Nanobody design against a Sphingomonadales acyl carrier protein

The site on this Sphingomonadales acyl carrier protein posed a problem of mixed chemistry. Its helices displayed leucine, isoleucine and methionine side chains among acidic and other polar groups, so a binder had to cover greasy surface beside charges that are costly to remove from water. The structures and binding effects described here were all calculated, and none was measured.

Target sequence: MTRDIESVVVEAIRKVAKLVDRDTALTRDTALIEEQLLDSIELLQLVMELEKAYGIEIPLEELAPENFADIGALARLVCRHLGGRAPER

Starting nanobody (VHH): QVQLVESGGGLVQAGGSLRLSCAASGSIASYDLMGWYRQAPGKQRELVAAISRGGGTAYADSVKGRFTISRDNAKNTVYLQMNSLKPGDTAVYYCNLANISSFPLENYWGQGTQVTVSS

The two are predicted to dock like this:
Amino acid sequence: MTRDIESVVVEAIRKVAKLVDRDTALTRDTALIEEQLLDSIELLQLVMELEKAYGIEIPLEELAPENFADIGALARLVCRHLGGRAPER
Amino acid sequence: QVQLVESGGGLVQAGGSLRLSCAASGSIASYDLMGWYRQAPGKQRELVAAISRGGGTAYADSVKGRFTISRDNAKNTVYLQMNSLKPGDTAVYYCNLANISSFPLENYWGQGTQVTVSS
Repeated sequence: MTRDIESVVVEAIRKVAKLVDRDTALTRDTALIEEQLLDSIELLQLVMELEKAYGIEIPLEELAPENFADIGALARLVCRHLGGRAPER
Repeated sequence: QVQLVESGGGLVQAGGSLRLSCAASGSIASYDLMGWYRQAPGKQRELVAAISRGGGTAYADSVKGRFTISRDNAKNTVYLQMNSLKPGDTAVYYCNLANISSFPLENYWGQGTQVTVSS
């Protein structure tokens, strides 16, 4: 689950970020804000793309630096809003 | 600490227009992000429109082409021009100023202004 979400996050970043091209290496540990890969509008657009991709709503309270620290953090944020836990074993 | 006061809400017929204003008690020019959010009954607060310090904009798909965000840094005011209003736009509209690069997140909200669109 988290691995598939990370791929969707990477695709969404490439769609919204002006400074990210095909040659930009994106991994789960890639820092989004500290490396200035995304400006503030691009971060909002990224969240909107992920909401659309998964049919979820991400609350405003989740727009916090720890949730955008890196691609892994953002993937975990998305996972929490998918109903995160397996409904069965 | 910044205080935000929204105005311009009200009751309007479908197809009509409203212009919301958000007056800040301090400079808006130093914030990364200025925006309008809305919350309808039983729903979470959602982004409507945002404008960055550099002038870039983002809009929810449901309002693109109908709403326009703008700002006047000299007046420390953010605006939302709402055209072609629909009953689904009925909500409390909130102004927000944010620095998302801050730790902890610096985030200021107004008290909201009601927009009601009747058919």

Residues are numbered sequentially along each chain, not by an antibody scheme. In the starting model, the binder's variable loops (CDRs) placed Asp32, Leu33, Ser52, Ala58 and Ile100 along the target helix bearing Ser40, Ile41, Leu43 and Leu44. Binder Leu105 and framework Trp109 reached target Leu63 and Leu60, respectively.

1. S52I+G56K+I100L came out behind the starting design in the prediction. Binder Ser52 and, marginally, Gly56 had met target Ile41, while binder Ile100 had rested against target Ser40 and Leu43. The candidate could not be placed reliably, leaving the cause unclear. The starting design remained the current lead.

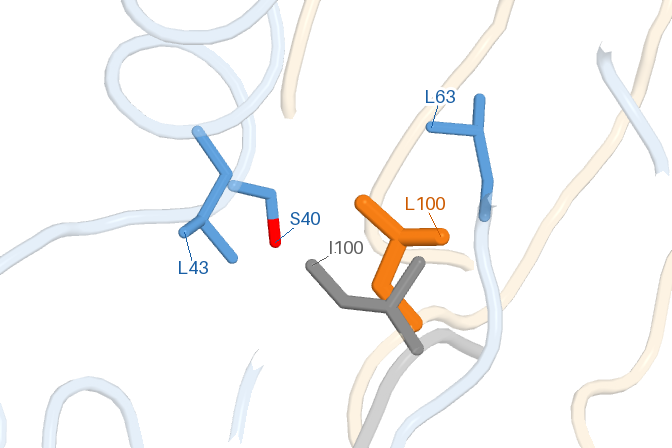
I100L beside target Ser40, Leu43 and Leu63, with the old side chain gray, the new one orange and target residues blue. These views use one predicted model apiece and draw its polar contacts as dashes; the discussion ignores those that don't recur across predictions.

2. G56D+S101L+N107Y was predicted to improve binding and became the current lead. Two previously idle CDR3 positions found partners: Leu101 lay against target Asp39 and Ser40, and Tyr107 against target Glu61. In CDR2, Asp56 met target Ile41 but approached the like charge of Asp39. The added packing plausibly outweighed that repulsion, although no mutation was isolated.

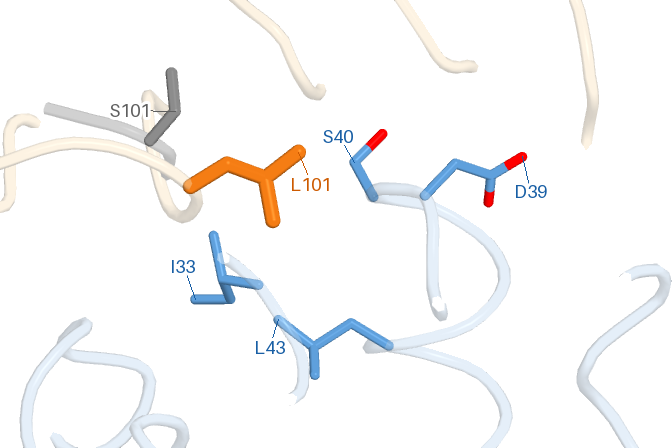
S101L with target Ile33, Asp39, Ser40 and Leu43.

3. D32Y+L101H was strongly disfavored by the calculation. CDR1 Asp32 had made a backbone hydrogen bond to target Ser40, which binder Leu101 also covered. Two rings may have crowded this spot, but no dependable binding geometry emerged to confirm it.

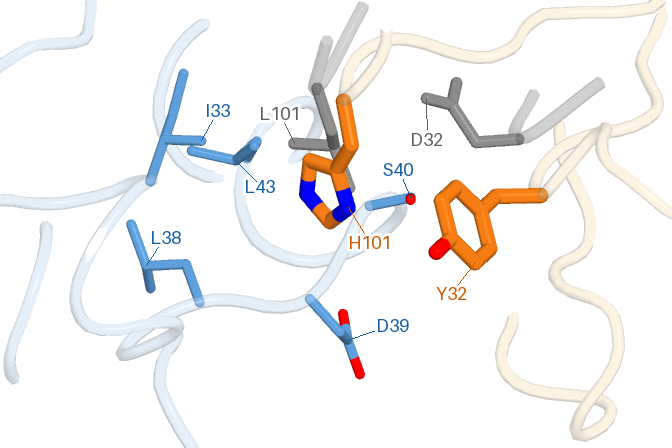
D32Y+L101H near target Ile33, Leu38, Asp39, Ser40 and Leu43.

4. With A50G+I100L+F103W, the modelled interface deteriorated. Binder Leu100 kept target Leu43 but lost Ser40, which also slipped away from binder Leu33. Binder position 50 stayed marginal, and Trp103 lost the phenylalanine's faint contact with target Pro65 and Glu66. Leucine's different branching may have fitted the helix less well than isoleucine's.

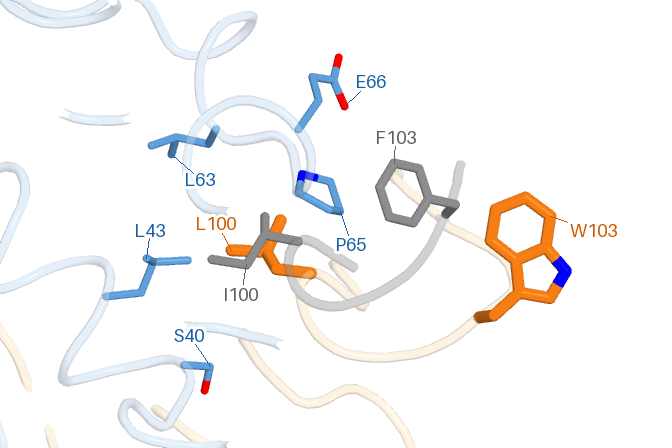
I100L+F103W with target Ser40, Leu43, Leu63, Pro65 and Glu66.

5. I100E+L101N+Y107M was predicted to impair binding. Binder Glu100 gave up target Leu43 and brought a negative charge near Asp39, while binder Asn101 and Met107 held no steady partners. The nanobody shifted, bringing its Phe103 onto target Ile33 and Leu43 and breaking its Asp32 hydrogen bond. Repulsion and lost packing probably both contributed.

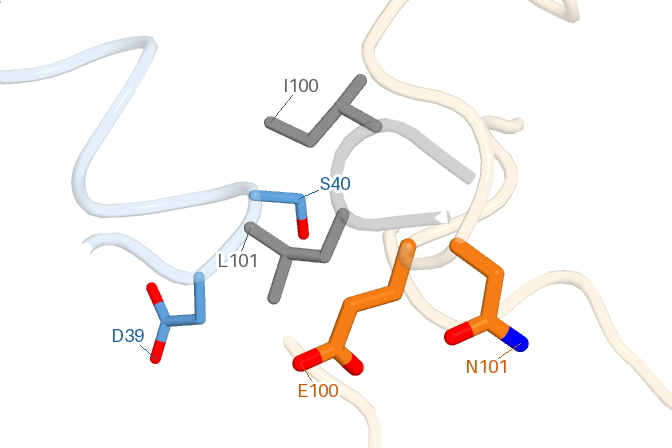
I100E+L101N near target Asp39 and Ser40, with the old binder superimposed on the new pose.

6. F103D came out ahead in the prediction and was carried forward. This CDR3 position had only grazed target Pro65 and Glu66, and aspartate still grazed Pro65. Elsewhere, binder Tyr107 gained target Leu60, while binder Leu101 lost target Ser40. A polar group may have suited this peripheral position, but the contacts offered no clear explanation.

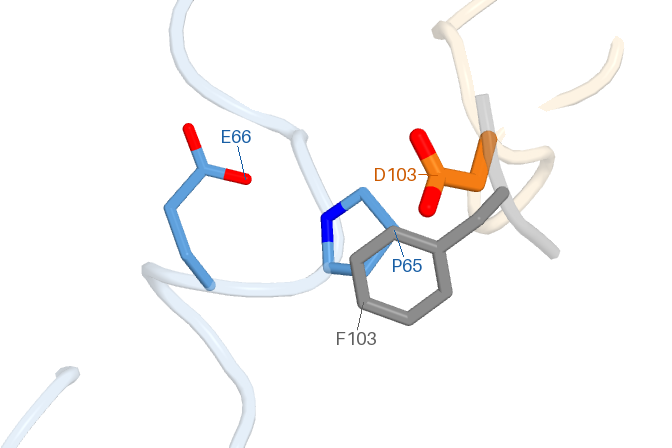
F103D beside target Pro65 and Glu66.

7. L33K+S102N+D103A fell far behind the current lead in the prediction. CDR1 Leu33 had covered target Ser40, Ile41 and Leu44, whereas binder Ser102 and Asp103 had merely brushed target Pro65. A charge forced onto hydrophobic surface was a likely cause, though the mutations came together and the candidate had no reliable placement.

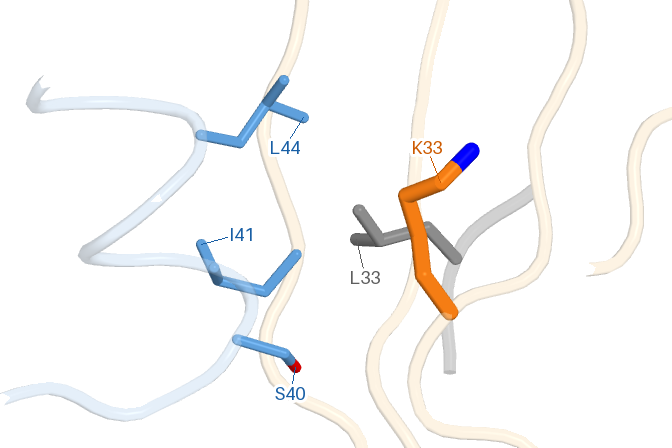
L33K with target Ser40, Ile41 and Leu44.

8. The modelled interface deteriorated sharply with A58G+N96Y+Y107D. Removing the methyl group of CDR2 Ala58 loosened contact with target Ile41 and Gln45. Binder Asp107 lost the tyrosine's hold on target Leu60 and Glu61, and binder Leu105 also left Glu61. Binder position 96 stayed marginal, although framework Tyr37 gained target Leu60. Thinner packing in two regions could explain the decline.

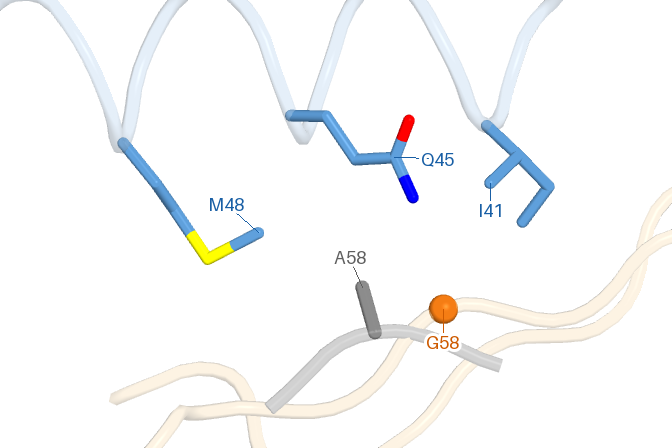
A58G near target Ile41, Gln45 and Met48.

9. The calculation disfavored D56G+L101N+Y107N. Binder Gly56 removed the like charge near target Asp39, but the asparagines only skimmed target Ile33, Leu60 and Glu61, which binder Leu101 and Tyr107 had covered between them. Any electrostatic relief apparently failed to repay the lost CDR3 packing.

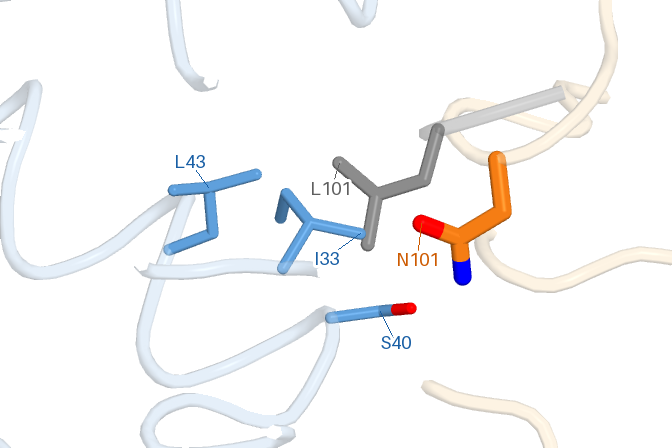
L101N with target Ile33, Ser40 and Leu43.

10. Y59F left predicted binding essentially unchanged and was not kept. With or without its hydroxyl, this CDR2 ring hardly reached target Met48. Binder Leu101 gained a backbone hydrogen bond with target Leu63 and contact with Phe68, without evident benefit.

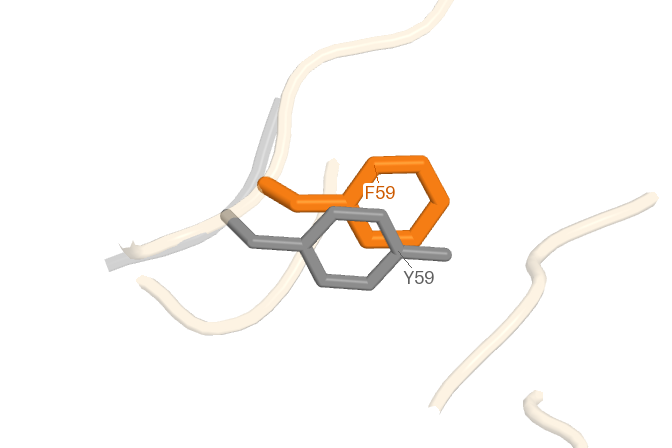
Y59F, with no target residue near enough to draw.

11. D56L+I100L+L101Y was predicted to impair binding severely. Binder Asp56 had sat near target Asp39, binder Ile100 against target Ser40, Leu43 and Leu63, and binder Leu101 against target Ile33. Reshaping adjacent CDR3 side chains may have spoiled their fit, but the new arrangement was too uncertain to interpret.

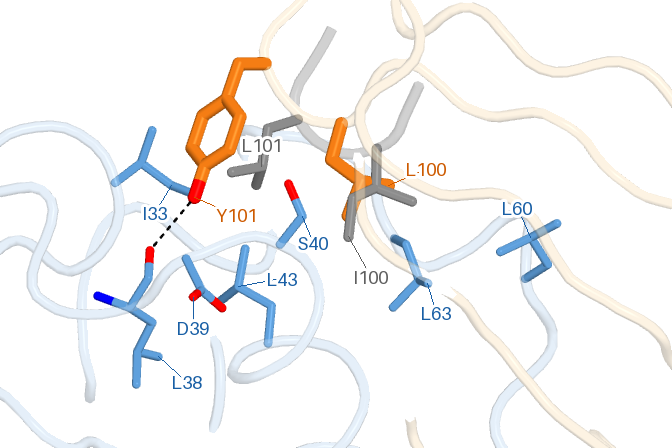
I100L+L101Y among target Ile33, Leu38, Asp39, Ser40, Leu43, Leu60 and Leu63.

12. I28T+L105F was favored by the calculation and became the current lead. CDR3 Leu105 had contacted target Glu61 and Leu63, and phenylalanine extended that coverage to Leu60, Ala64 and Pro65. Binder Asp32 gained a hydrogen bond to target Ser40, and binder Tyr37 and Ile100 reached target Leu60 and Leu44, respectively. CDR1 position 28 made no steady contact in either form, so the broad ring was the likelier contributor.

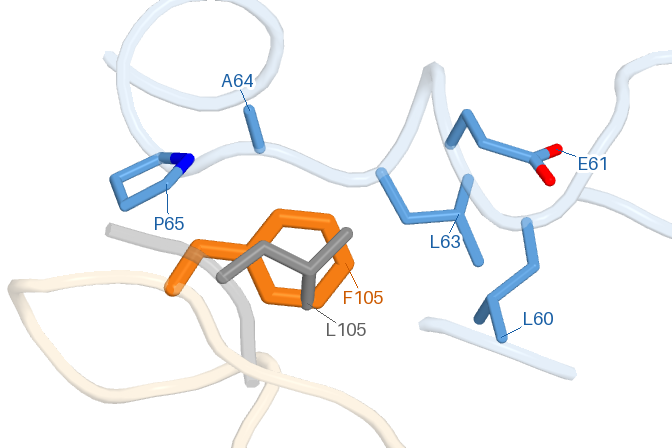
L105F with target Leu60, Glu61, Leu63, Ala64 and Pro65.

13. Y31F came out about level in the prediction and was set aside. Neither ring at this CDR1 position engaged the target steadily, suggesting that the hydroxyl had little role at the interface.

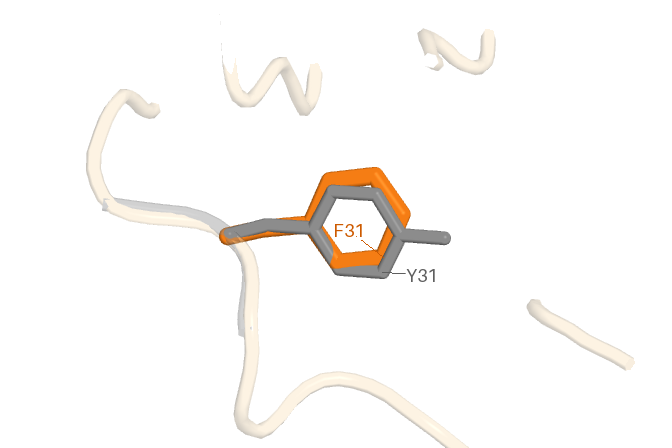
Y31F, with no target residue within drawing distance.

14. I51T+F105M came out behind in the prediction. Binder Met105 retained target Leu63, Ala64 and Pro65 and added Phe68, but both it and binder Tyr107 lost target Leu60 and Glu61. CDR2 position 51 stayed peripheral. New polar links, including a salt bridge from binder Asp56 to target Lys18, apparently could not replace the ring's coverage.

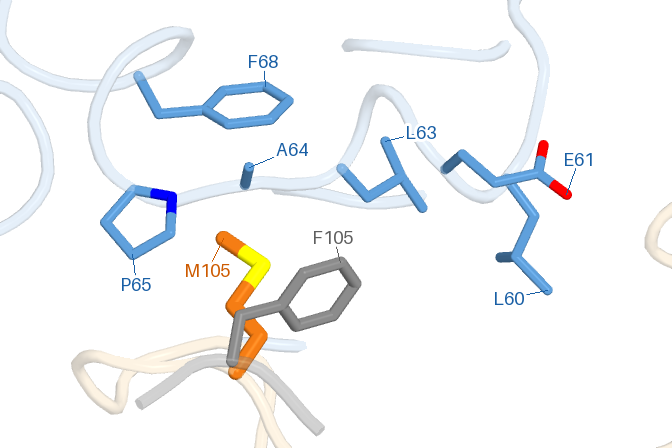
F105M among target Leu60, Glu61, Leu63, Ala64, Pro65 and Phe68.

15. With Y31F+I100V+S102A, the modelled interface deteriorated. The binder's shorter Val100 kept target Ser40 and Leu43 but lost Leu44, and its Phe105 traded target Leu60 and Glu61 for Ile33. Because Y31F alone had been neutral and binder position 102 remained marginal, suspicion fell mainly on valine.

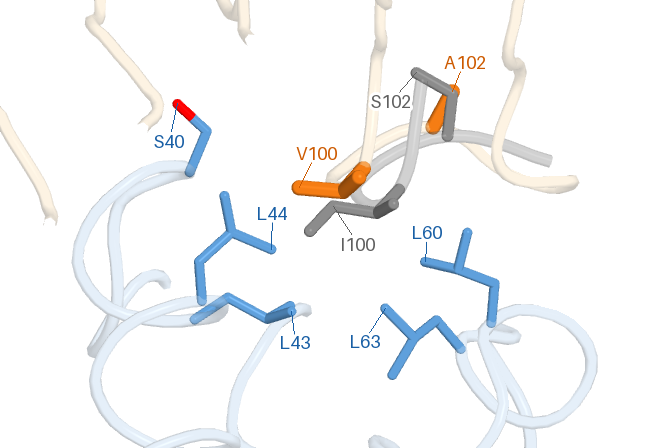
I100V+S102A with target Ser40, Leu43, Leu44, Leu60 and Leu63.

16. D56L+S102E was predicted to impair binding. Binder Leu56 kept contact with target Ile41 and removed the like charge near Asp39, while binder Glu102, like the serine before it, only brushed target Pro65. These contacts did not explain the loss.

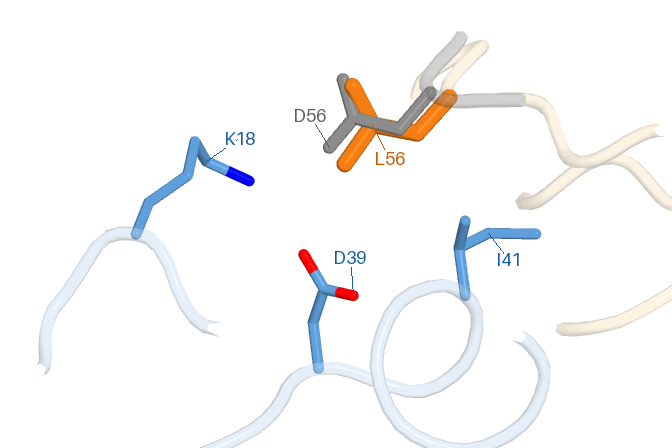
D56L near target Lys18, Asp39 and Ile41.

The best design overall was candidate 12, carrying I28T+G56D+S101L+F103D+L105F+N107Y. It came out far ahead of the start in the prediction, with moderate confidence in its modelled interface.

Final sequence: QVQLVESGGGLVQAGGSLRLSCAASGSTASYDLMGWYRQAPGKQRELVAAISRGGDTAYADSVKGRFTISRDNAKNTVYLQMNSLKPGDTAVYYCNLANILSDPFEYYWGQGTQVTVSS

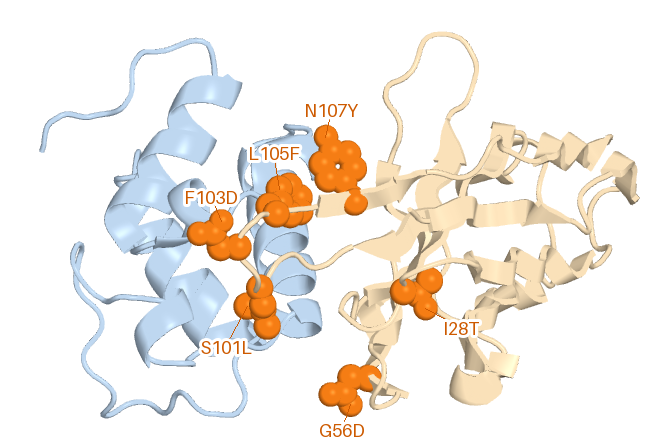
The final complex, with the target pale blue, the binder pale orange and side chains that differ from the start as orange spheres.

The predictions favored hydrophobic coverage of two neighbouring target regions. Around target Ser40 to Leu44, they favored the binder's aliphatic Leu33, Ile100 and Leu101, with Ala58 alongside and Asp32 supplying a hydrogen bond. Across target Leu60 to Pro65, they favored aromatic rings at binder positions 105 and 107. Three framework contacts persisted but were never varied: Leu47 with target Leu44 and Met48, Trp109 with target Leu60, and the Asp61 salt bridge to target Lys52. At the rim, aspartate in place of binder Phe103 was the only gain traced to a single mutation.

The calculations disfavored candidates that put charge at binder position 33 or 100, reshaped Ile100, placed polar or aromatic side chains at 101, or removed the ring at 105 or 107. Replacing binder Asp56 never produced a better candidate, despite its closeness to target Asp39. These cautions all came from combined mutations, so each remains an inference about the individual position.